# Fitting a helical minibinder to a kinase loop

A protein loop poses a mixed chemical problem: its nonpolar side chains favor burial, while its exposed backbone needs hydrogen-bond partners once water is displaced. The site considered here combines such a loop with aromatic side chains on a neighboring helix and an acidic edge. It belongs to a leucine-rich repeat protein kinase family protein from Rhynchospora.

Target sequence, possibly a single domain: MVDKKQFSFADLKVITSDFSDHIGTGGFGNVYKGYLENGKEVAVKVRSESSSQGVKQFLNEVKSLSRIHHKNLVSLIGYCIDGNHIALVYECMQEGNLQYWLRGNASPLPWKERLRIVFESAQGLEYLHKMCNPPLIHRDVKANNILLTTNLEAKLSDFGLVRALTGTHVFTQGLDGTAGYLDPNFAYSMQLTEKSDVYSFGVVLLEIITGKPAILQGPEESQHLTDFVRQDLSKGNIESILDPNMGGQHNLNSIWKVADSALRCTNELPTGRPDMTAIVTELKESLDLEMSSNETGHVPSGDRSPYSDFSRTERSVDNVIYGGNEEVALTGGMRLSDYGPAVR

Starting minibinder, 93 residues: LRRLTPEEIRAQIREYGSEEVRLSLAYNASALRRALLRLRAEQGSTPAIEEALAAVDAYERADLPLEEKLQRMQVLREQVRAIMEEGERRAAQ

Here is the predicted structure of the unmutated complex.
Amino acid sequence: MVDKKQFSFADLKVITSDFSDHIGTGGFGNVYKGYLENGKEVAVKVRSESSSQGVKQFLNEVKSLSRIHHKNLVSLIGYCIDGNHIALVYECMQEGNLQYWLRGNASPLPWKERLRIVFESAQGLEYLHKMCNPPLIHRDVKANNILLTTNLEAKLSDFGLVRALTGTHVFTQGLDGTAGYLDPNFAYSMQLTEKSDVYSFGVVLLEIITGKPAILQGPEESQHLTDFVRQDLSKGNIESILDPNMGGQHNLNSIWKVADSALRCTNELPTGRPDMTAIVTELKESLDLEMSSNETGHVPSGDRSPYSDFSRTERSVDNVIYGGNEEVALTGGMRLSDYGPAVR
Amino acid sequence: LRRLTPEEIRAQIREYGSEEVRLSLAYNASALRRALLRLRAEQGSTPAIEEALAAVDAYERADLPLEEKLQRMQVLREQVRAIMEEGERRAAQ
């Protein structure tokens, strides 16, 4: 028995205006925009009728999201199980997902904003690993599954693969997860742990630094982002790997700190990886370097006004670190319908 | 730990799609090779390591139906897992 609101299929027809606004395609269904009676914008993910395995993932997502509550995890408003109709109703996440902001024709995303997004995402993942009982493994951490509110607040999404950790690990035989983010130790061990999510998160950290995808396509061969970064960092040159489209100011020491965290997260051996509590702490320290650096740069002038700092937008986002208990709908893949490969 | 049945394999291909499964298999093959190369660098070559590296190479060259590639990946993963576990035991000595 789930404690979330049940919708009939007739309710969903009203909410979505007969599914008239298709905004994305997920792994096992289509996503439609809609409005609740109170005018709240929602995203409705509807299972494909031909997929019996999609039923299991939909039910697992409902079960998982009913047990959890955190400001950096997407909120499920309700669900529909009405005959053969299965759907999930989320808050609409107006600004799409992190992958779109990094590589999909979005406005430039400055380093401080990237860092805040992954710091908030890390807190959501820490909650799953440390504060859920039993601990939960997400199993599909990637930039596509980090969704953004209108204030660029980050929320982890897509809980269809979530597993409870009832021992030290979970055995799995399938190819679940996403190439480029999968823990390479899993390739032969077939074991998933919290450290598997840490690896995937480390790949996301490399993506925010470089702006590059997890797998780099070359003319004759592909290269994993971790190899690309390790090669250049071994030469002592972090500036050569920075995303040229970052815009704004950044503190190189802040970026080096995140790069170091990312390299430890992406250790091939799980025992060499930090836990998410350590990563949350390190990202906070990196974010503090960005705030301290900006303030130091403006202190010598007689002007103490915060308005003399062209980072005003970043200062706004700083004030929303703990977005509160508002209901925020999930729309990441939906905002990327034309540019996100997973959404299409 | 049991292997997926042919029916379960076909279900995965339907669920994820052919291209996504191909990418995942290529990614896994690369990860197996990397693990074997690391073990060889740390502990030296053995016949088992060289045989597994050759098996990964043959796997990557094979132009096989996707269902068969997925089935063969399971066998390959088991082979490599045994080698890596033996390597861990040696490192603990």
């Amino acid at each position: 028995m789930v404690d979330k609101k049940q919708f009939s299929f007739a309710d969903l027809k009203v909410i979505t205006s007969d599914f008239s606004d298709h905004i994305g395609t997920g792994g096992f269904g289509n996503v439609y925009k809609g409005y609740l009676e109170n005018g709240k914008e929602v995203a409705v993910k509807v299972r494909s009728e031909s997929s019996s395995q999609g039923v299991k993932q939909f039910l697992n997502e409902v079960k998982s999201l009913s047990r959890i509550h955190h400001k950096n995890l997407v909120s499920l408003i309700g669900y529909c199980i009405d005959g053969n109709h299965i759907a999930l109703v989320y808050e609409c996440m107006q600004e799409g997902n992190l992958q779109y902001w990094l590589r999909g024709n979005a406005s430039p995303l400055p380093w401080k904003e990237r860092l805040r997004i992954v710091f908030e995402s890390a807190q959501g993942l820490e909650y799953l690993h440390k504060m859920c009982n039993p601990p939960l493994i997400h199993r599909d951490v990637k930039a596509n599954n980090i969704l953004l509110t209108t204030n660029l607040e980050a929320k982890l999404s897509d809980f269809g693969l979530v597993r409870a950790l009832t021992g030290t690990h979970v055995f799995t035989q399938g190819l679940d997860g996403t190439a480029g983010y999968l823990d390479p130790n899993f390739a032969y061990s077939m074991q998933l742990t919290e450290k598997s999510d840490v690896y995937s998160f480390g790949v996301v950290l490399l993506e925010i630094i470089t702006g590059k995808p997890a797998i780099l396509q070359g003319p004759e061969e592909s290269q994993h982002l971790t190899d690309f970064v390790r090669q250049d960092l071994s030469k002592g040159n972090i500036e050569s790997i920075l995303d040229p489209n970052m815009g704004g100011q950044h503190n190189l020491n802040s970026i080096w700190k995140v790069a170091d965290s990312a390299l430890r997260c992406t250790n091939e051996l799980p025992t060499g990886r930090p836990d998410m509590t350590a990563i949350v702490t390190e990202l906070k320290e990196s974010l503090d370097l960005e705030m301290s650096s900006n303030e130091t740069g403006h202190v010598p002038s007689g002007d103490r006004s915060p308005y003399s700092d062209f980072s005003r937008t970043e200062r706004s986002v700083d004030n929303v670190i703990y977005g509160g208990n508002e209901e925020v709908a999930l729309t990441g893949g939906m905002r990327l319908s034309d540019y996100g490969p997973a959404v299409r | 730990l049991r292997r997926l049945t042919p029916e379960e394999i076909r279900a995965q291909i339907r669920e994820y799609g052919s291209e996504e499964v191909r990418l995942s298999l290529a990614y896994n093959a690369s990860a197996l090779r990397r693990a074997l190369l690391r073990l060889r660098a740390e502990q030296g070559s053995t016949p088992a390591i060289e045989e597994a590296l050759a098996a990964v190479d043959a796997y990557e060259r094979a132009d096989l139906p996707l269902e068969e590639k997925l089935q063969r990946m399971q066998v390959l993963r088991e082979q490599v897992r045994a080698i890596m576990e033996e390597g861990e035991r040696r490192a603990a000595q």

All structures and binding changes here come from computational assessment of predicted interfaces, not from measurement. Each mutant is made from the incumbent, the best design so far, and every replacement is in the binder.

## Q12N, Y27L and A35S

Binder Q12, in helix 1, touches target G174. In helix 2, A35 meets target Y188, while Y27 contacts target A179, G180, L182 and H224 and hydrogen-bonds to the L182 backbone. Set against the incumbent, this mutant is predicted to bind far more weakly.

The binder shifts, with N12 touching target Q173 and S35 hydrogen-bonding to target E268, which loses its salt bridge to binder R34. L27 still meets the loop but lacks tyrosine's hydroxyl. Either lost polar interaction could contribute.

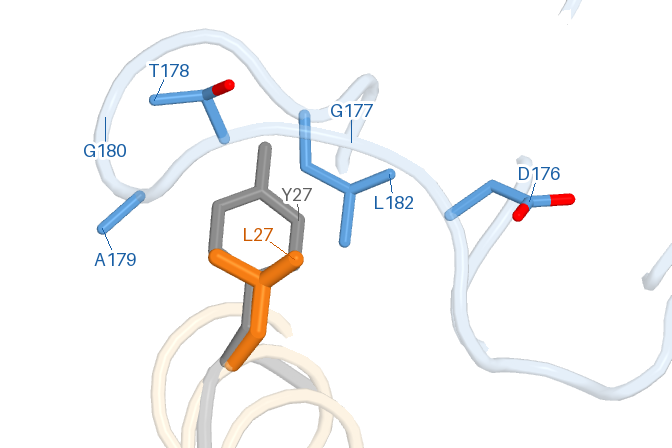
Y27L near target T178, A179 and L182, with the old binder overlaid on the new pose (old side chain gray, new orange, target blue). Each close-up shows one of several predicted models, with close polar atoms joined by dashes; a bond that most other predictions lack is treated as absent in the text.

## L1F, R2Y and R3E

In the binder's N-terminal loop, L1 rests against target F171, Q173 and M190, while R2 and R3 graze Q173. In the modelled complex, the mutant binds less favorably than the incumbent.

Y2 engages target Q173 and E3 remains peripheral, but F1 finds no stable partner. Losing leucine's nonpolar contacts may outweigh the gains.

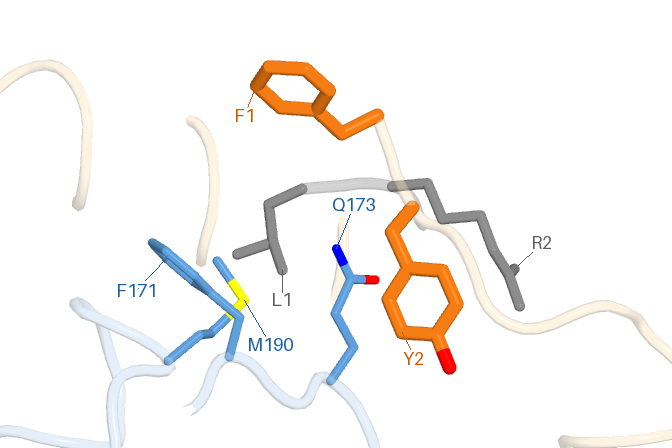
L1F and R2Y beside target F171, Q173 and M190.

## N28Y

Binder N28, in helix 2, scarcely reaches target L175 and A187. Here the prediction is that binding improves, and N28Y is carried forward.

With the binder repositioned, Y28 contacts target L175, L182 and F186 and hydrogen-bonds to the D176 backbone. The ring probably fills a nonpolar space that asparagine leaves open.

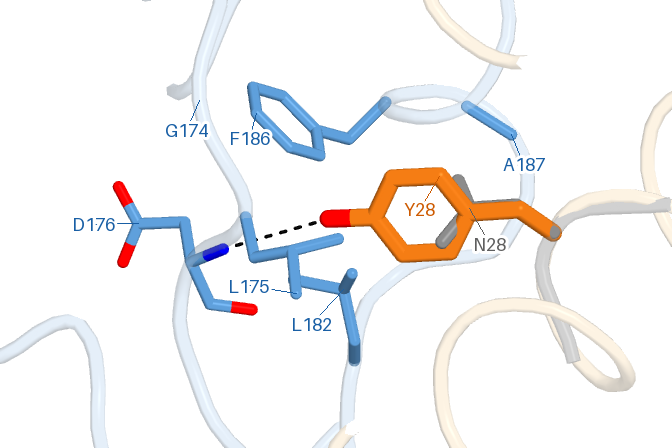
N28Y among target L175, D176, L182 and F186.

## L1P

The binder's terminal L1 now touches only target M190. When proline is introduced, predicted binding is essentially unchanged, and the incumbent stays.

P1 adds contacts with target F171 and T172. Extra contact at a potentially mobile chain end may be worth little.

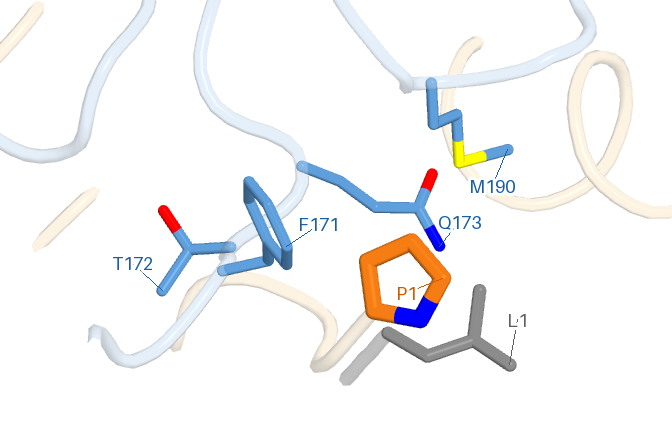
L1P beside target F171, T172 and M190.

## R81A

Binder R81, in helix 4, lies against target F171 and Y188. Compared with the incumbent, the mutant is a roughly equivalent binder in the model and is not kept.

A81 hardly reaches the target, while the binder's N-terminus gains contacts. The long side chain appears dispensable, or its loss is compensated.

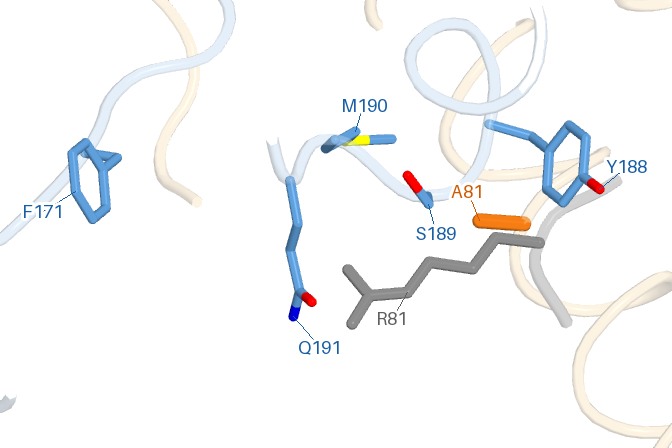
R81A near target F171, Y188 and M190.

## S24F, S30L and R34Q

Along binder helix 2, S24 touches target L175, S30 has no lasting partner, and R34 forms a salt bridge with target E268. In the computed complex, the mutant binds much less favorably.

F24 spreads across the target loop and L30 stays unengaged. Neutral Q34 cannot keep the salt bridge, and binder Y28 loses its hydrogen bond. Added packing apparently fails to repay these polar losses.

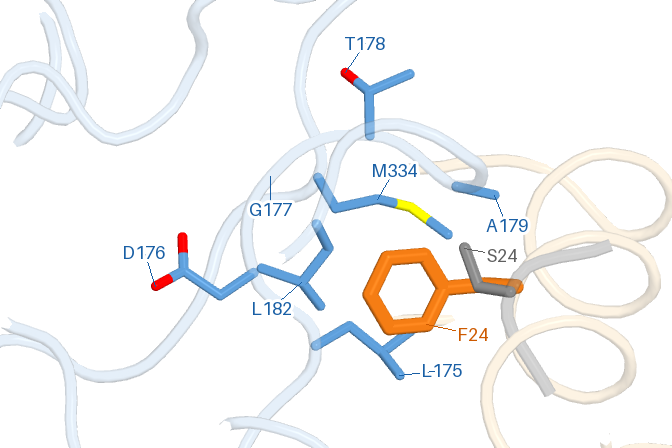
S24F beside target L175, G177, T178, A179 and L182.

## Y28R, R38Y and R81W

Binder Y28 covers target L175, L182 and F186; R38, in helix 2, pairs with target E268; and R81 meets target F171 and Y188. The prediction for this trio is that binding falls sharply.

R28 retains only target L175, Y38 touches target L269, and W81 meets target Y188 and S189. The binder moves, and its R77 loses two hydrogen bonds to target backbone. Placing a charge in the nonpolar patch is one plausible cause.

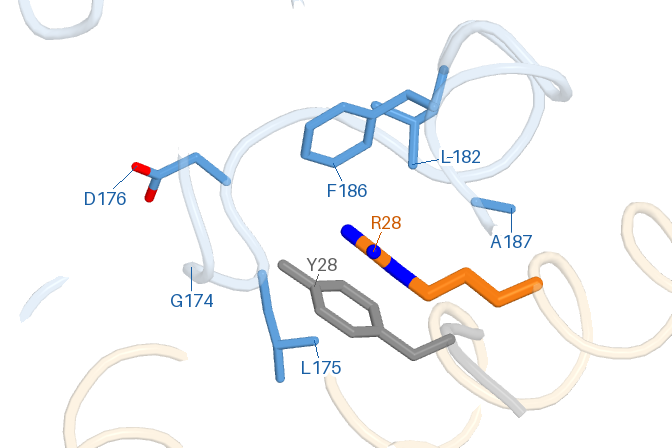
Y28R among target L175, D176, L182 and F186.

## S24I, R34E and M84R

Binder S24 touches target L175, R34 pairs with target E268, and M84, in helix 4, rests on target Y188. With these replacements, the predicted complex is far weaker.

I24 meets target L182, and R84 still contacts target Y188. E34 puts a negative charge near target E268, so exchanging attraction for repulsion is a likely contributor.

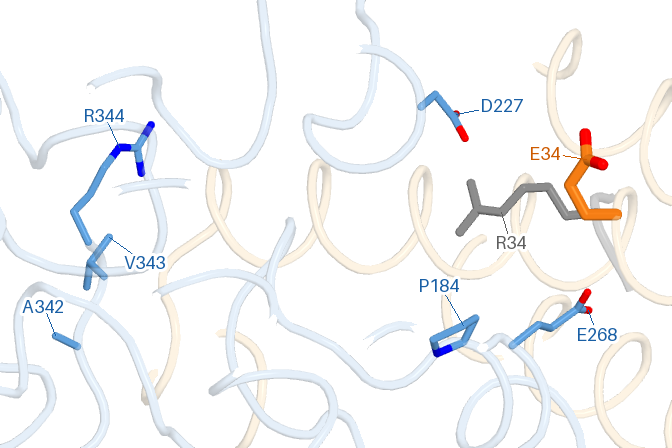
R34E near target P184, D227 and E268.

## S30L, R34I and L37N

Of these helix 2 residues, only R34 has a consistent partner, target E268. Against the incumbent, the mutant is expected to be a much weaker binder.

L30 and N37 remain unengaged, and I34 loses the salt bridge as the binder shifts. This points more directly to position 34, although the other replacements could disturb the helix.

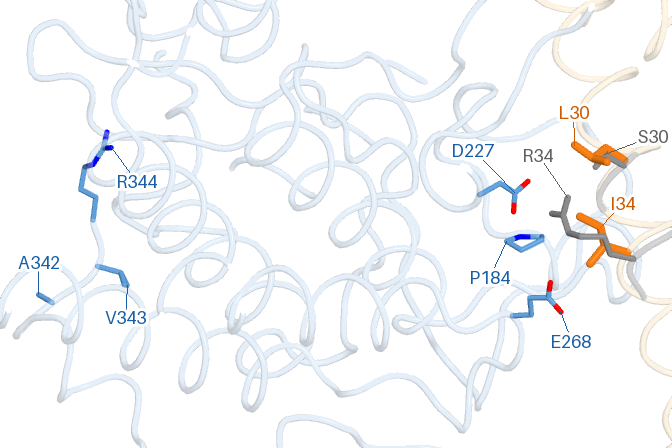
R34I and S30L with target P184, D227 and E268.

## L1P, S24Q and L70Y

Binder L1 touches target M190, while S24 and helix 4's L70 both contact target L175. In the modelled complex, this mutant binds more favorably, and all three replacements join N28Y in the incumbent.

Q24 hydrogen-bonds to the target backbone at G177, and Y70 does so at L175, both retaining their packing. The binder resettles, gaining a bond from E20 to target A179 but losing Y28's hydrogen bond and R38's salt bridge. Since L1P alone changes little, the new backbone bonds are a plausible explanation, though no replacement can be credited individually.

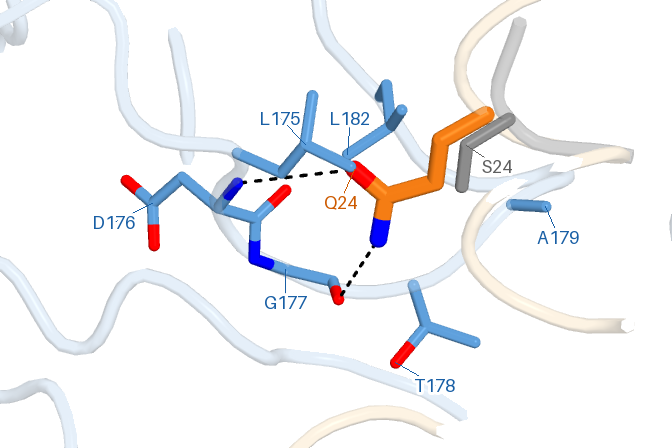
S24Q beside target L175, G177, A179 and L182.

## R2D

Binder R2 shares a backbone-to-backbone hydrogen bond with target Q173. The call here is that predicted binding stays about level, so the incumbent remains.

D2 only brushes that residue. Tolerance of both charge reversal and a lost bond suggests this position contributes little.

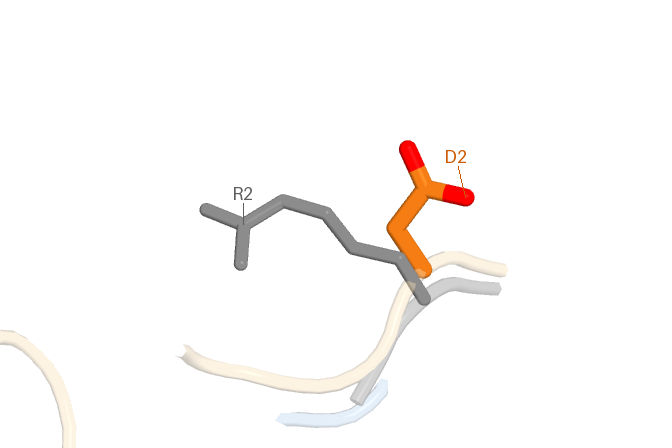
R2D, with no target residue near enough to draw.

## Y28H

Binder Y28 now contacts target L175, L182, F186 and A187. When histidine is introduced, the computed complex is about as tight, and tyrosine stays.

H28 keeps target F186 and A187, while binder R38 regains its salt bridge. A smaller ring may suffice here, or the recovered charge pair may compensate.

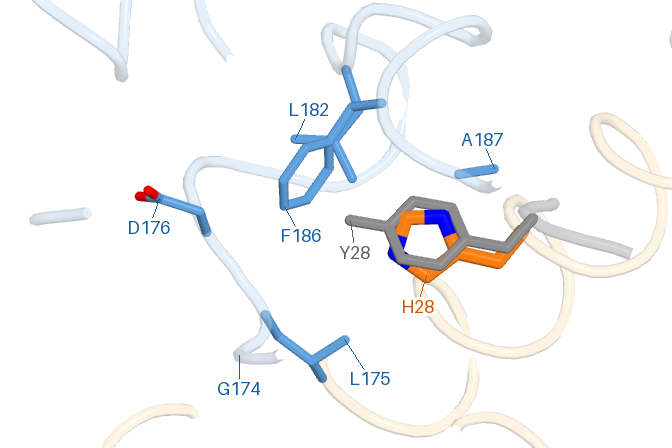
Y28H among target L175, L182, F186 and A187.

## E20R, Y28F and A35V

In binder helix 2, E20 bonds to the target A179 backbone, Y28 covers the nonpolar patch, and A35 touches target Y188. Set against the incumbent, this mutant is a weaker binder by prediction.

R20 bonds to the target G177 backbone instead, F28 keeps tyrosine's partners, and V35 also reaches target E268. The binder shifts and loses contacts with target T172 and G174, which may explain the decline.

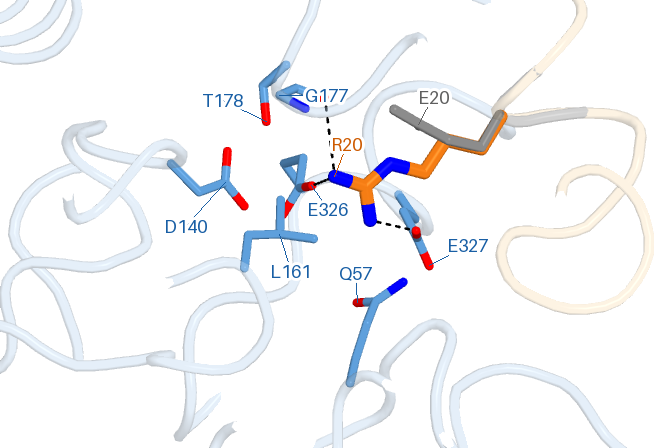
E20R near target G177 and T178, with the old binder overlaid on the new pose.

## Q24M, L32W and M84Q

Binder Q24 bonds to the target G177 backbone; L32, in helix 2, contacts target A187 and Y188; and M84 also meets that tyrosine. In the modelled complex, the mutant binds less favorably.

M24 packs against the loop but loses the hydrogen bond, W32 gains one to the target A187 backbone, and Q84 stays on target Y188. The lost bond, or more polar cover for that ring, could be responsible.

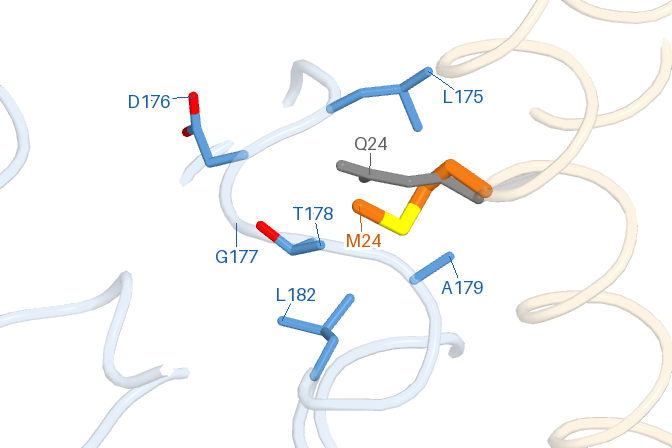
Q24M beside target L175, G177, A179 and L182.

## R2N, L4Q and A31F

The binder's loop residues R2 and L4 engage the target stretch from T172 to G174, while A31, in helix 2, touches target P184. Here predicted binding is roughly flat, and the incumbent stands.

N2 and Q4 largely disengage, and binder Y27 loses its hydrogen bond, but F31 additionally reaches target L182 and A187. Gains and losses may cancel.

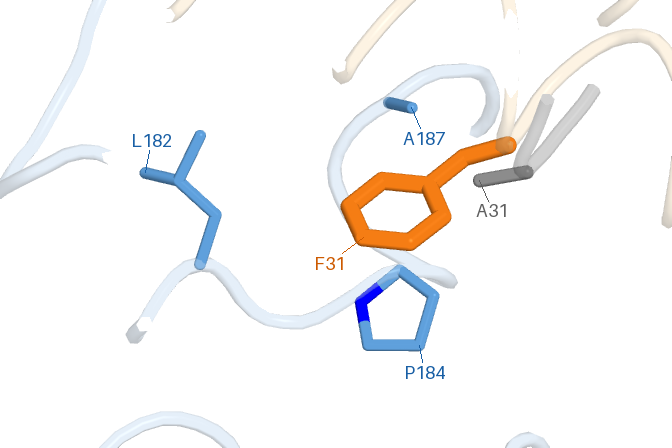
A31F beside target L182, P184 and A187.

## The design carrying L1P, S24Q, N28Y and L70Y

The best design overall has a confidently modelled interface and is predicted to bind better than the start.

Final sequence: PRRLTPEEIRAQIREYGSEEVRLQLAYYASALRRALLRLRAEQGSTPAIEEALAAVDAYERADLPLEEKYQRMQVLREQVRAIMEEGERRAAQ

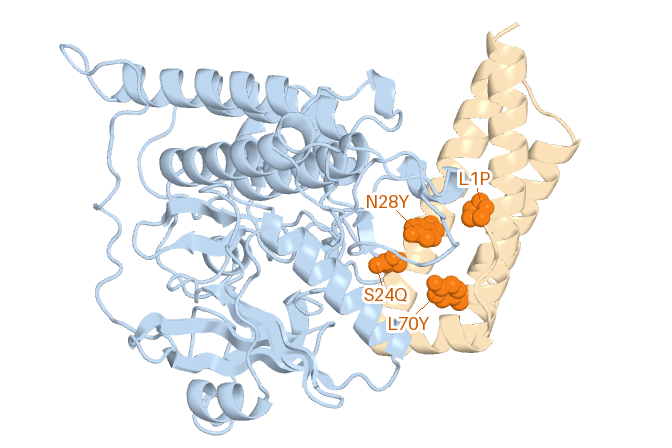
The final complex, with target pale blue, binder pale orange and the replaced side chains as orange spheres.

## What this target wants

The predictions favor side chains that cover nonpolar surface while satisfying exposed backbone. The clearest case for packing is an aromatic ring at binder position 28, facing target L175, L182 and F186, with histidine tolerated in the final design. Binder Q24, Y27, Y70 and R77 supply long side chains that hydrogen-bond to target backbone, while L32, A35, V80 and M84 give target Y188 nonpolar cover, although none is tested alone.

At the acidic edge, the predictions favor keeping binder R34 opposite target E268: every mutant replacing it fares far worse, always alongside other replacements. They suggest avoiding a charge in the nonpolar patch, or trading backbone hydrogen bonds for hydrophobic bulk. Binder positions 2 and 81 appear more forgiving.